The target was a DUF1349 domain-containing protein from Rheinheimera, possibly one domain of a longer chain: MTKASQWFNPPGRYSDGPPLRFTTAAHTDFWQHTHYHFYRDNGHFYYWQSTADQLSLVVEVQVNANSKFDQAGIMLRKDAHNWLKISAEWLSKDQAALGSVNTQNSKSDWASQTIQPATSWTLKVEISQQDAVVFALLGAAWQQLRVLDISHIRENDRICIGIYGCSPDGPGCEVIFHRLDYAESA

The starting design was a 69-residue minibinder: LDLTEEEALELFREEYPEVYEDYFENEENYDLSLIEFEFDDDEDDDNYYVARFRRKGNQGESRFEVPKQ

A model of the two together, with the target as the first chain:
């Protein structure tokens, strides 16, 4: 199976690497309505497609943040209204967040936990058919952050998977993916 | 829609001043010739306008609800 990678909303500056890096544009996001009364689909998503039953993606991401909510991580996506983003997110010099937003039928559902800032964060998603498990590497151990059904994201068993970044409230930032480890199997 | 583009942008600026600043006053991040802006009545709610922004070449857009008066 041949995998071709492409951008949804290409950033103005990027390098394929390794490491893959890009600069987010100002006021970019992925969000559908909940609490904020806006719909934003102008974040940057670098992706490939798969029909495999078993998928895993591990990334190590550095967010050179300039503003609160500068973020990057993993995305699974069907369309503007159905996706999952898994993020490392800068909040302040003293605080970061690890989290995920599941969007189903234009309704975003956000869960997060605050954590001490670090130079980079390692995130993983493991997919088995219609199930996804989200992890972060904390110390030497994978900590499970979320388990969810992703049937709203698969279309005829096809899924778009990859990395994303955005800057919802600021002028943009550089994000660097030091690790991008993908595997699939039937 | 009875509003000029200038009037529509002023209403948007009043509701979303930080977004307005980023799109229209931060030229280093956006080339204004590359920004498509649309402003219409919200077909689903008579109390709102809808502002839409799309960078030329992007597939996705941002959509903001702007209260009327």
């Amino acid at each position: 199976m041949t995998k071709a990678s492409q951008w949804f909303n290409p950033p103005g500056r990027y390098s394929d690497g390794p490491p893959l890096r890009f600069t987010t544009a100002a006021h970019t996001d992925f969000w559908q309505h909940t609490h904020y009364h806006f719909y934003r689909d102008n974040g940057h998503f670098y992706y490939w497609q798969s029909t495999a039953d078993q998928l895993s993606l591990v990334v190590e991401v550095q967010v050179n943040a300039n503003s609160k909510f500068d973020q990057a991580g993993i995305m699974l996506r069907k369309d503007a209204h159905n996706w999952l983003k898994i993020s490392a997110e800068w909040l302040s010099k003293d605080q970061a967040a690890l989290g995920s937003v599941n969007t189903q039928n234009s309704k975003s559902d956000w869960a997060s936990q605050t954590i001490q800032p670090a130079t980079s964060w390692t995130l993983k998603v493991e997919i088995s058919q219609q199930d996804a498990v989200v992890f972060a590497l904390l110390g030497a151990a994978w900590q499970q952050l979320r388990v969810l059904d992703i049937s709203h994201i698969r279309e005829n068993d096809r899924i778009c998977i990859g990395i994303y970044g955005c800057s919802p409230d600021g002028p943009g930032c550089e994000v660097i993916f030091h690790r991008l480890d993908y595997a699939e199997s039937a | 829609l009875d509003l000029t583009e200038e009037e529509a942008l002023e209403l948007f600026r009043e509701e979303y001043p930080e977004v307005y600043e980023d799109y229209f006053e931060n030229e280093e991040n956006y080339d204004l010739s590359l920004i498509e802006f649309e402003f219409d009545d919200d077909e689903d709610d008579d109390n709102y306008y809808v502002a839409r922004f799309r960078r030329k070449g992007n597939q996705g857009e941002s959509r903001f609800e702007v209260p009327k008066q």

The site combined target strand residues (W7, F8, H37 to D41) with neighbouring loops (N9 to G12, A25 to H27, N42, P171). The binder's residues 61 and 63, at the start of its third strand, paired backbone to backbone with the target's D41 and Y39. The preceding binder loop lay against F8 and N9, and the binder's second helix faced A26 and H27.

All structures and effects on binding described here were computed, not measured. Each variant was built on the baseline, the best design up to that point, and compared with it.

## D22Q + Y23K

In the binder's second helix, D22 lay against the target's A26 and H27 and hydrogen-bonded to H27, while Y23 only grazed H27 and N42. D22Q + Y23K was predicted to weaken binding. The variant could not be placed reliably, so its contacts were unknown. Losing a carboxylate beside the histidine or the tyrosine's ring could each have mattered.

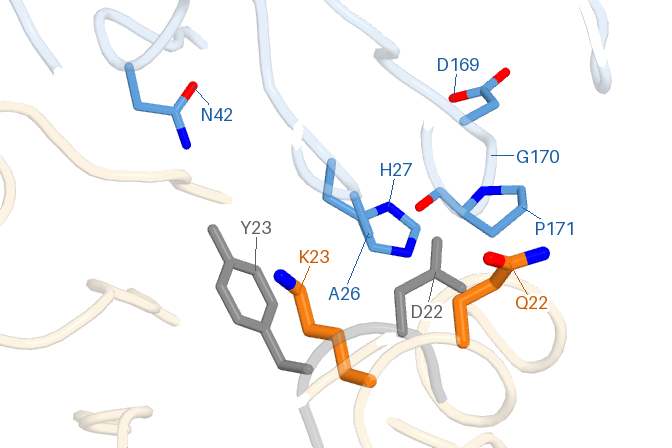
D22Q + Y23K near the target's A26, H27 and N42, with old side chains gray, new ones orange and target residues blue. Dashes in these pictures mark polar contacts in a single prediction; only those that persist from model to model count as bonds in the text.

## Y23R

This variant changed only the tyrosine at the fringe of H27 and N42. Predicted recognition of the target was poorer, and the binding mode was uncertain. Such light contacts did not explain the loss.

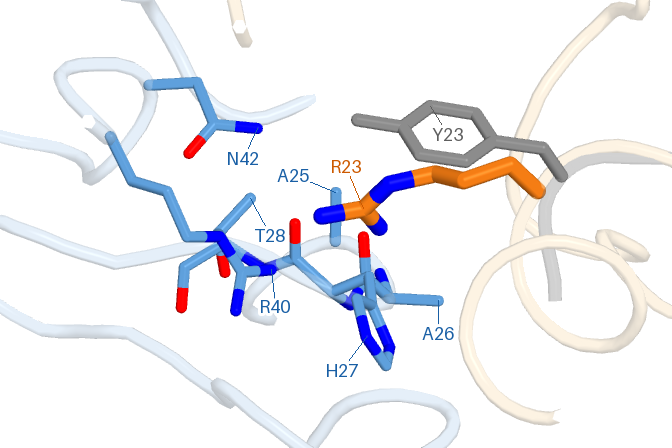
Y23R laid onto the earlier design's pose, near the target's H27, R40 and N42.

## E18Q + E61L

The binder's helical E18 just reached H27, and its loop residue E61 made the backbone pairing with D41. The pair was computed to be affinity-reducing, with no dependable model of the complex. Leucine keeps the same backbone groups, so that pairing offered no direct explanation.

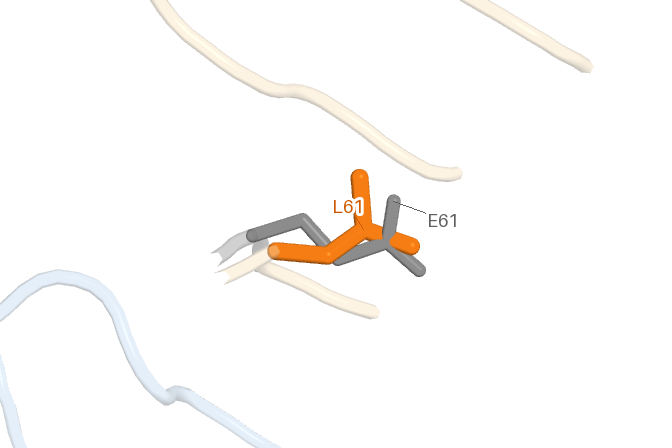
E61L, with no target residue close enough to be drawn.

## N58D

N58, in the binder loop leading into the third strand, rested against the target's N9. The predicted effect on binding was positive, and N58D entered the baseline. Aspartate, nearly identical in shape, kept the same contact. Its charge may have suited the polar surroundings or steadied the loop, but the contacts did not show why.

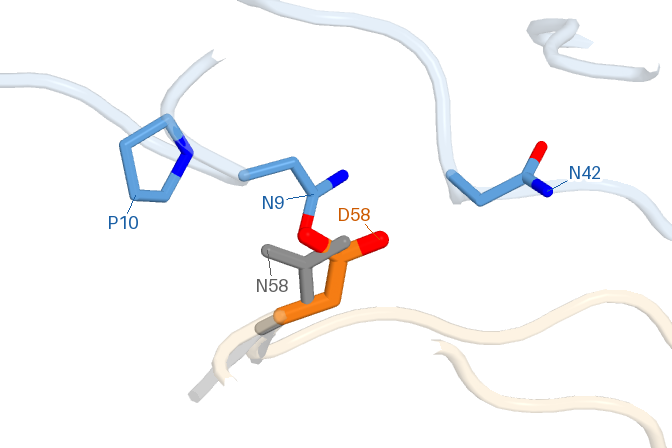
N58D beside the target's N9, P10 and N42.

## Q59M + F64V

The binder's loop residue Q59 lay on F8, hydrogen-bonded through its side chain to the backbone of W7 and N9, and bonded to N9 through its own backbone. F64, on the third strand, sat against F38. Predicted affinity decreased relative to the baseline, and no trustworthy pose emerged. Methionine lacks glutamine's amide, and valine offers far less surface to an aromatic neighbour, so either could have been responsible.

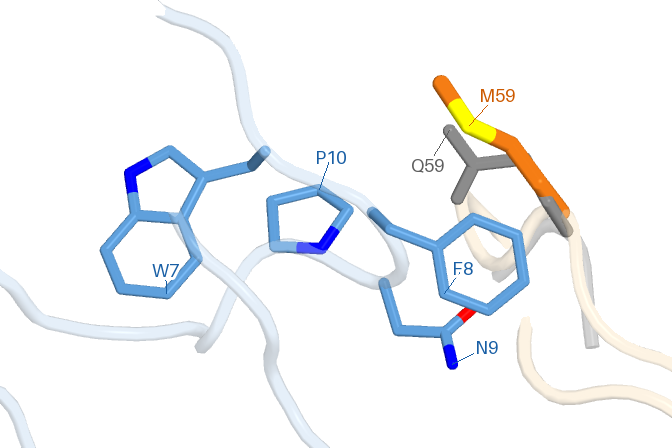
Q59M beside the target's W7, F8 and N9.

## Q59T + G60H

Here Q59 changed together with G60, whose backbone hydrogen-bonded to the target's N9. Modelled binding moved sharply downward, leaving the binder's position unresolved. Threonine was probably too short to stand in for glutamine, and histidine may have disfavoured a loop shape open to glycine. The two effects could not be separated.

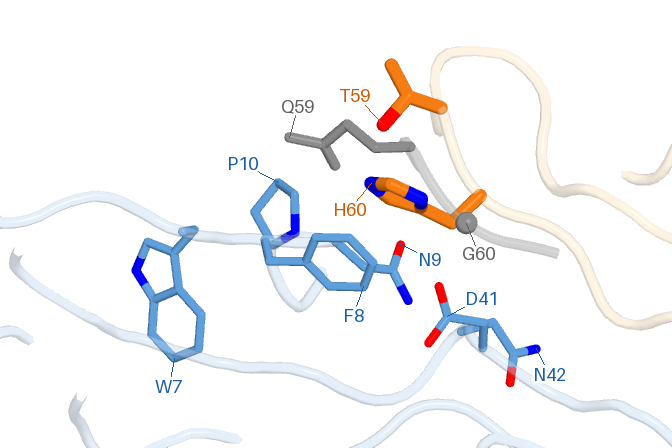
Q59T + G60H near the target's F8, N9, D41 and N42.

## R55L + E61Y

R55, on the binder's second strand, touched the target's A25, and E61 paired with D41. These substitutions were predicted to weaken binding and gave no reliable complex. Both replaced charged side chains with more hydrophobic ones, which may have suited this edge of the interface poorly.

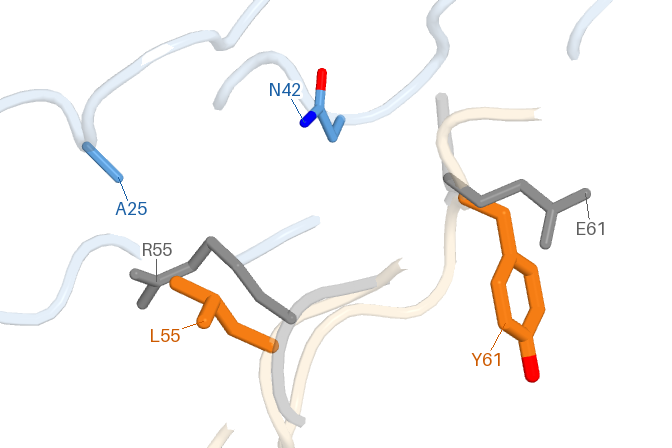
R55L + E61Y near the target's A25 and N42.

## D58N + E61Q

This variant turned two binder carboxylates into amides, one against N9 and one at the D41 pairing. Recognition was expected to be poorer, and the pose was uncertain. D58N undid the earlier favourable substitution, which could have accounted for the loss without any contribution from E61Q.

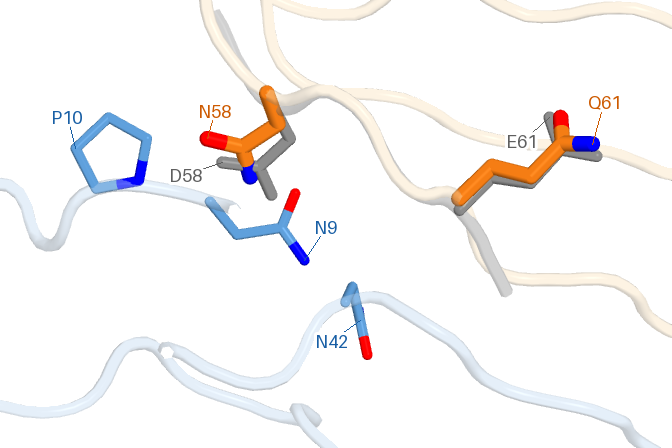
D58N + E61Q near the target's N9, P10 and N42.

## D22E + E65D

The binder's D22 touched and hydrogen-bonded to H27, while E65, on the third strand, lay along Y39. The combination came out roughly affinity-neutral in the prediction and was not kept. E22 preserved the H27 interactions but came close to the like-charged D169 of the target. The shorter D65 only skimmed H37 and Y39. Both changes may have been minor, or they may have offset each other.

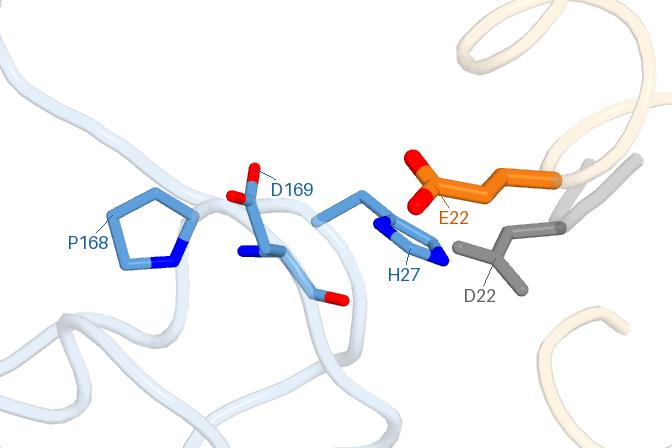
D22E beside the target's H27, P168 and D169.

## Q59F

This time the glutamine that lay on F8 and bonded to the W7 and N9 backbone was replaced alone. The computed effect was negative, with no credible binding mode. A phenyl ring might have looked a natural partner for F8, but it cannot form the amide's hydrogen bonds. That reading also fitted the methionine and threonine variants.

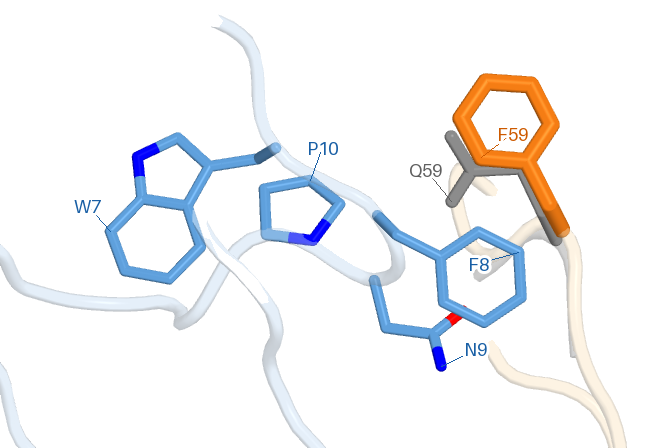
Q59F beside the target's W7, F8 and N9.

## R55E

This substitution reversed the charge of the binder arginine touching A25. Predicted affinity fell below the baseline, and the complex was poorly defined. Contact with an alanine hardly explained a charge preference, though arginine's reach or hydrogen-bond donors may have mattered, as leucine lacked them too.

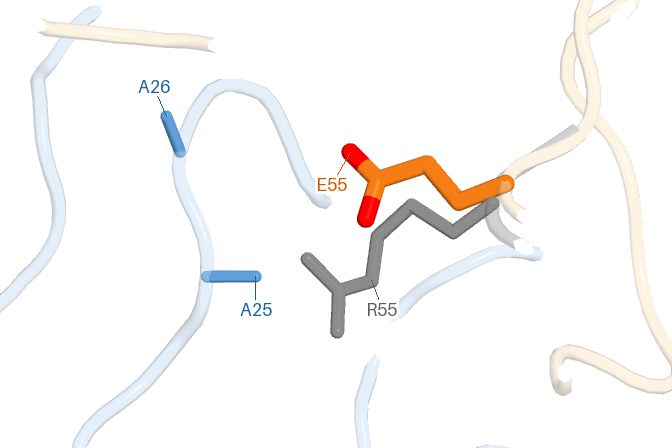
R55E beside the target's A25 and A26.

## Y16W

Y16, in a binder loop just before the second helix, made only glancing contact with the target's H37. Modelled binding moved strongly upward, and Y16W joined N58D in the baseline. Tryptophan settled against both H37 and F38, its larger ring probably covering aromatic surface that tyrosine had left exposed. The gain came despite the loss of the hydrogen bonds from D22 to H27 and from Q59 to the W7 backbone.

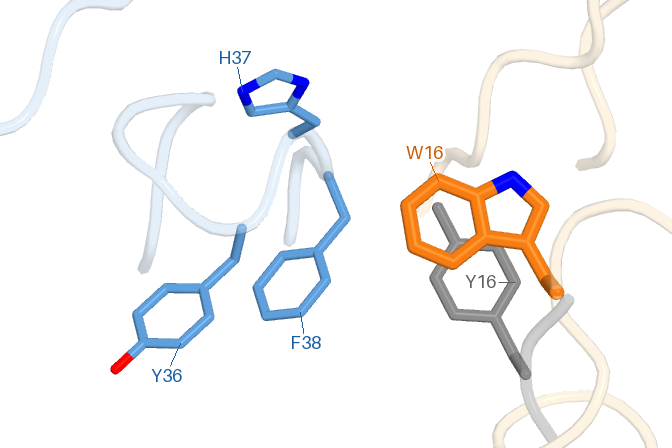
Y16W beside the target's Y36, H37 and F38.

## Y23R + E65P

In this baseline the binder's Y23 brushed H27 and R40, and E65 still lay along Y39. The pair was predicted to weaken binding greatly, and the binder could not be positioned with confidence. Proline lacks a backbone NH and may have distorted the third strand, but Y23R had also been unfavourable alone.

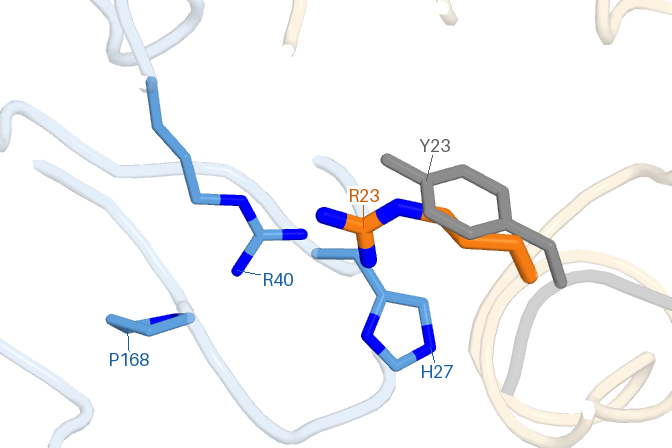
Y23R laid onto the earlier design's pose, near the target's H27, R40 and P168.

## E65V

Here the glutamate against the target's Y39 was changed by itself. Predicted recognition was much poorer. Valine scarcely reached Y39, suggesting that a long or acidic side chain was useful there. Aspartate had also loosened that contact at little apparent cost, albeit alongside D22E in an earlier baseline, so length alone was an incomplete explanation.

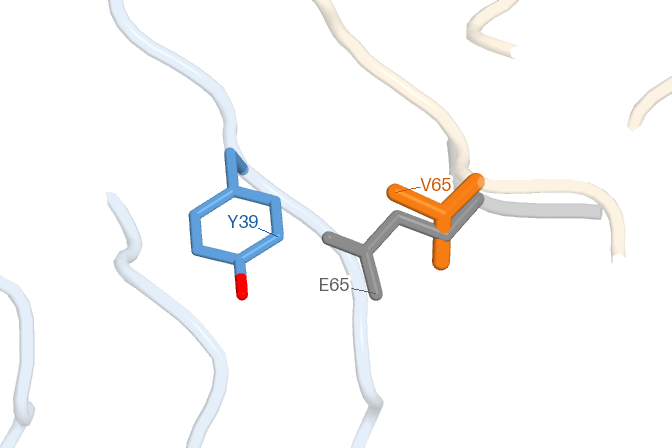
E65V beside the target's Y39.

## Y23R + F64Y

The binder's Y23 sat at the margin of H27 and R40, and F64 rested on F38. The pair was computed to be affinity-enhancing and became the baseline. Y64 kept the F38 contact and added a hydrogen bond to R40. R23 lay more fully against H27, although near the like-charged R40, and the binder's S62 lost its hydrogen bond to N42. The new hydroxyl was a plausible source of the gain, given how Y23R had fared earlier, but F64Y was never tested alone.

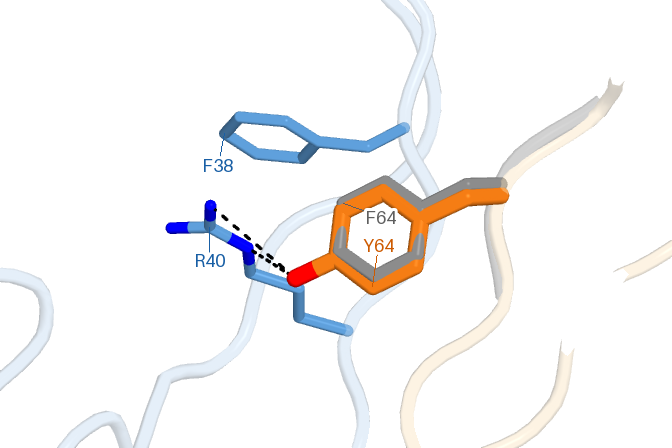
F64Y beside the target's F38 and R40.

## The final design and the target's preferences

The best design carried Y16W + Y23R + N58D + F64Y and was predicted to bind far better than the start, with a confidently modelled interface: LDLTEEEALELFREEWPEVYEDRFENEENYDLSLIEFEFDDDEDDDNYYVARFRRKGDQGESRYEVPKQ

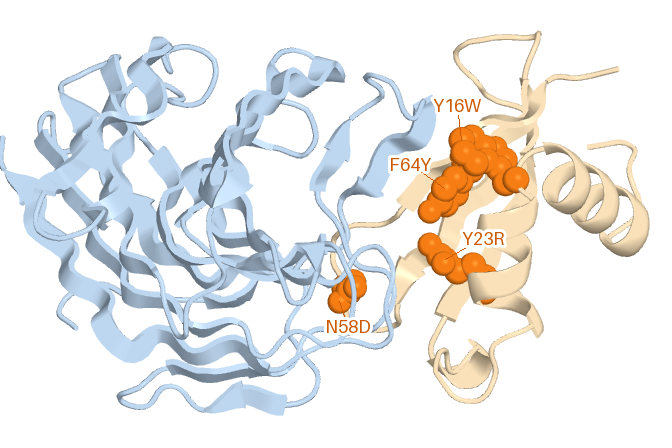
The final complex, with the target pale blue, the binder pale orange and side chains that differ from the start as orange spheres.

The predictions favoured a binder that paired its backbone with the target's Y39 and D41 through positions 63 and 61, and covered H37 and F38 with aromatic rings. Tryptophan at binder position 16 gave the clearest gain. Tyrosine at 64, reaching both F38 and R40, was favoured in combination with arginine at 23 against H27.

Around the target's F8 and N9, the predictions favoured aspartate at 58 and glutamine at 59, with glycine retained at 60. They also supported keeping arginine at 55, which finally bonded to the P10 backbone, and glutamate at 65 along Y39. Acidic residues at 22 and 61 were the safer choices, though neither was tested alone.

The changes to avoid, on these predictions, were swapping the amide at 59 for a hydrophobic group, reversing the charge at 55, and placing valine or probably proline at 65.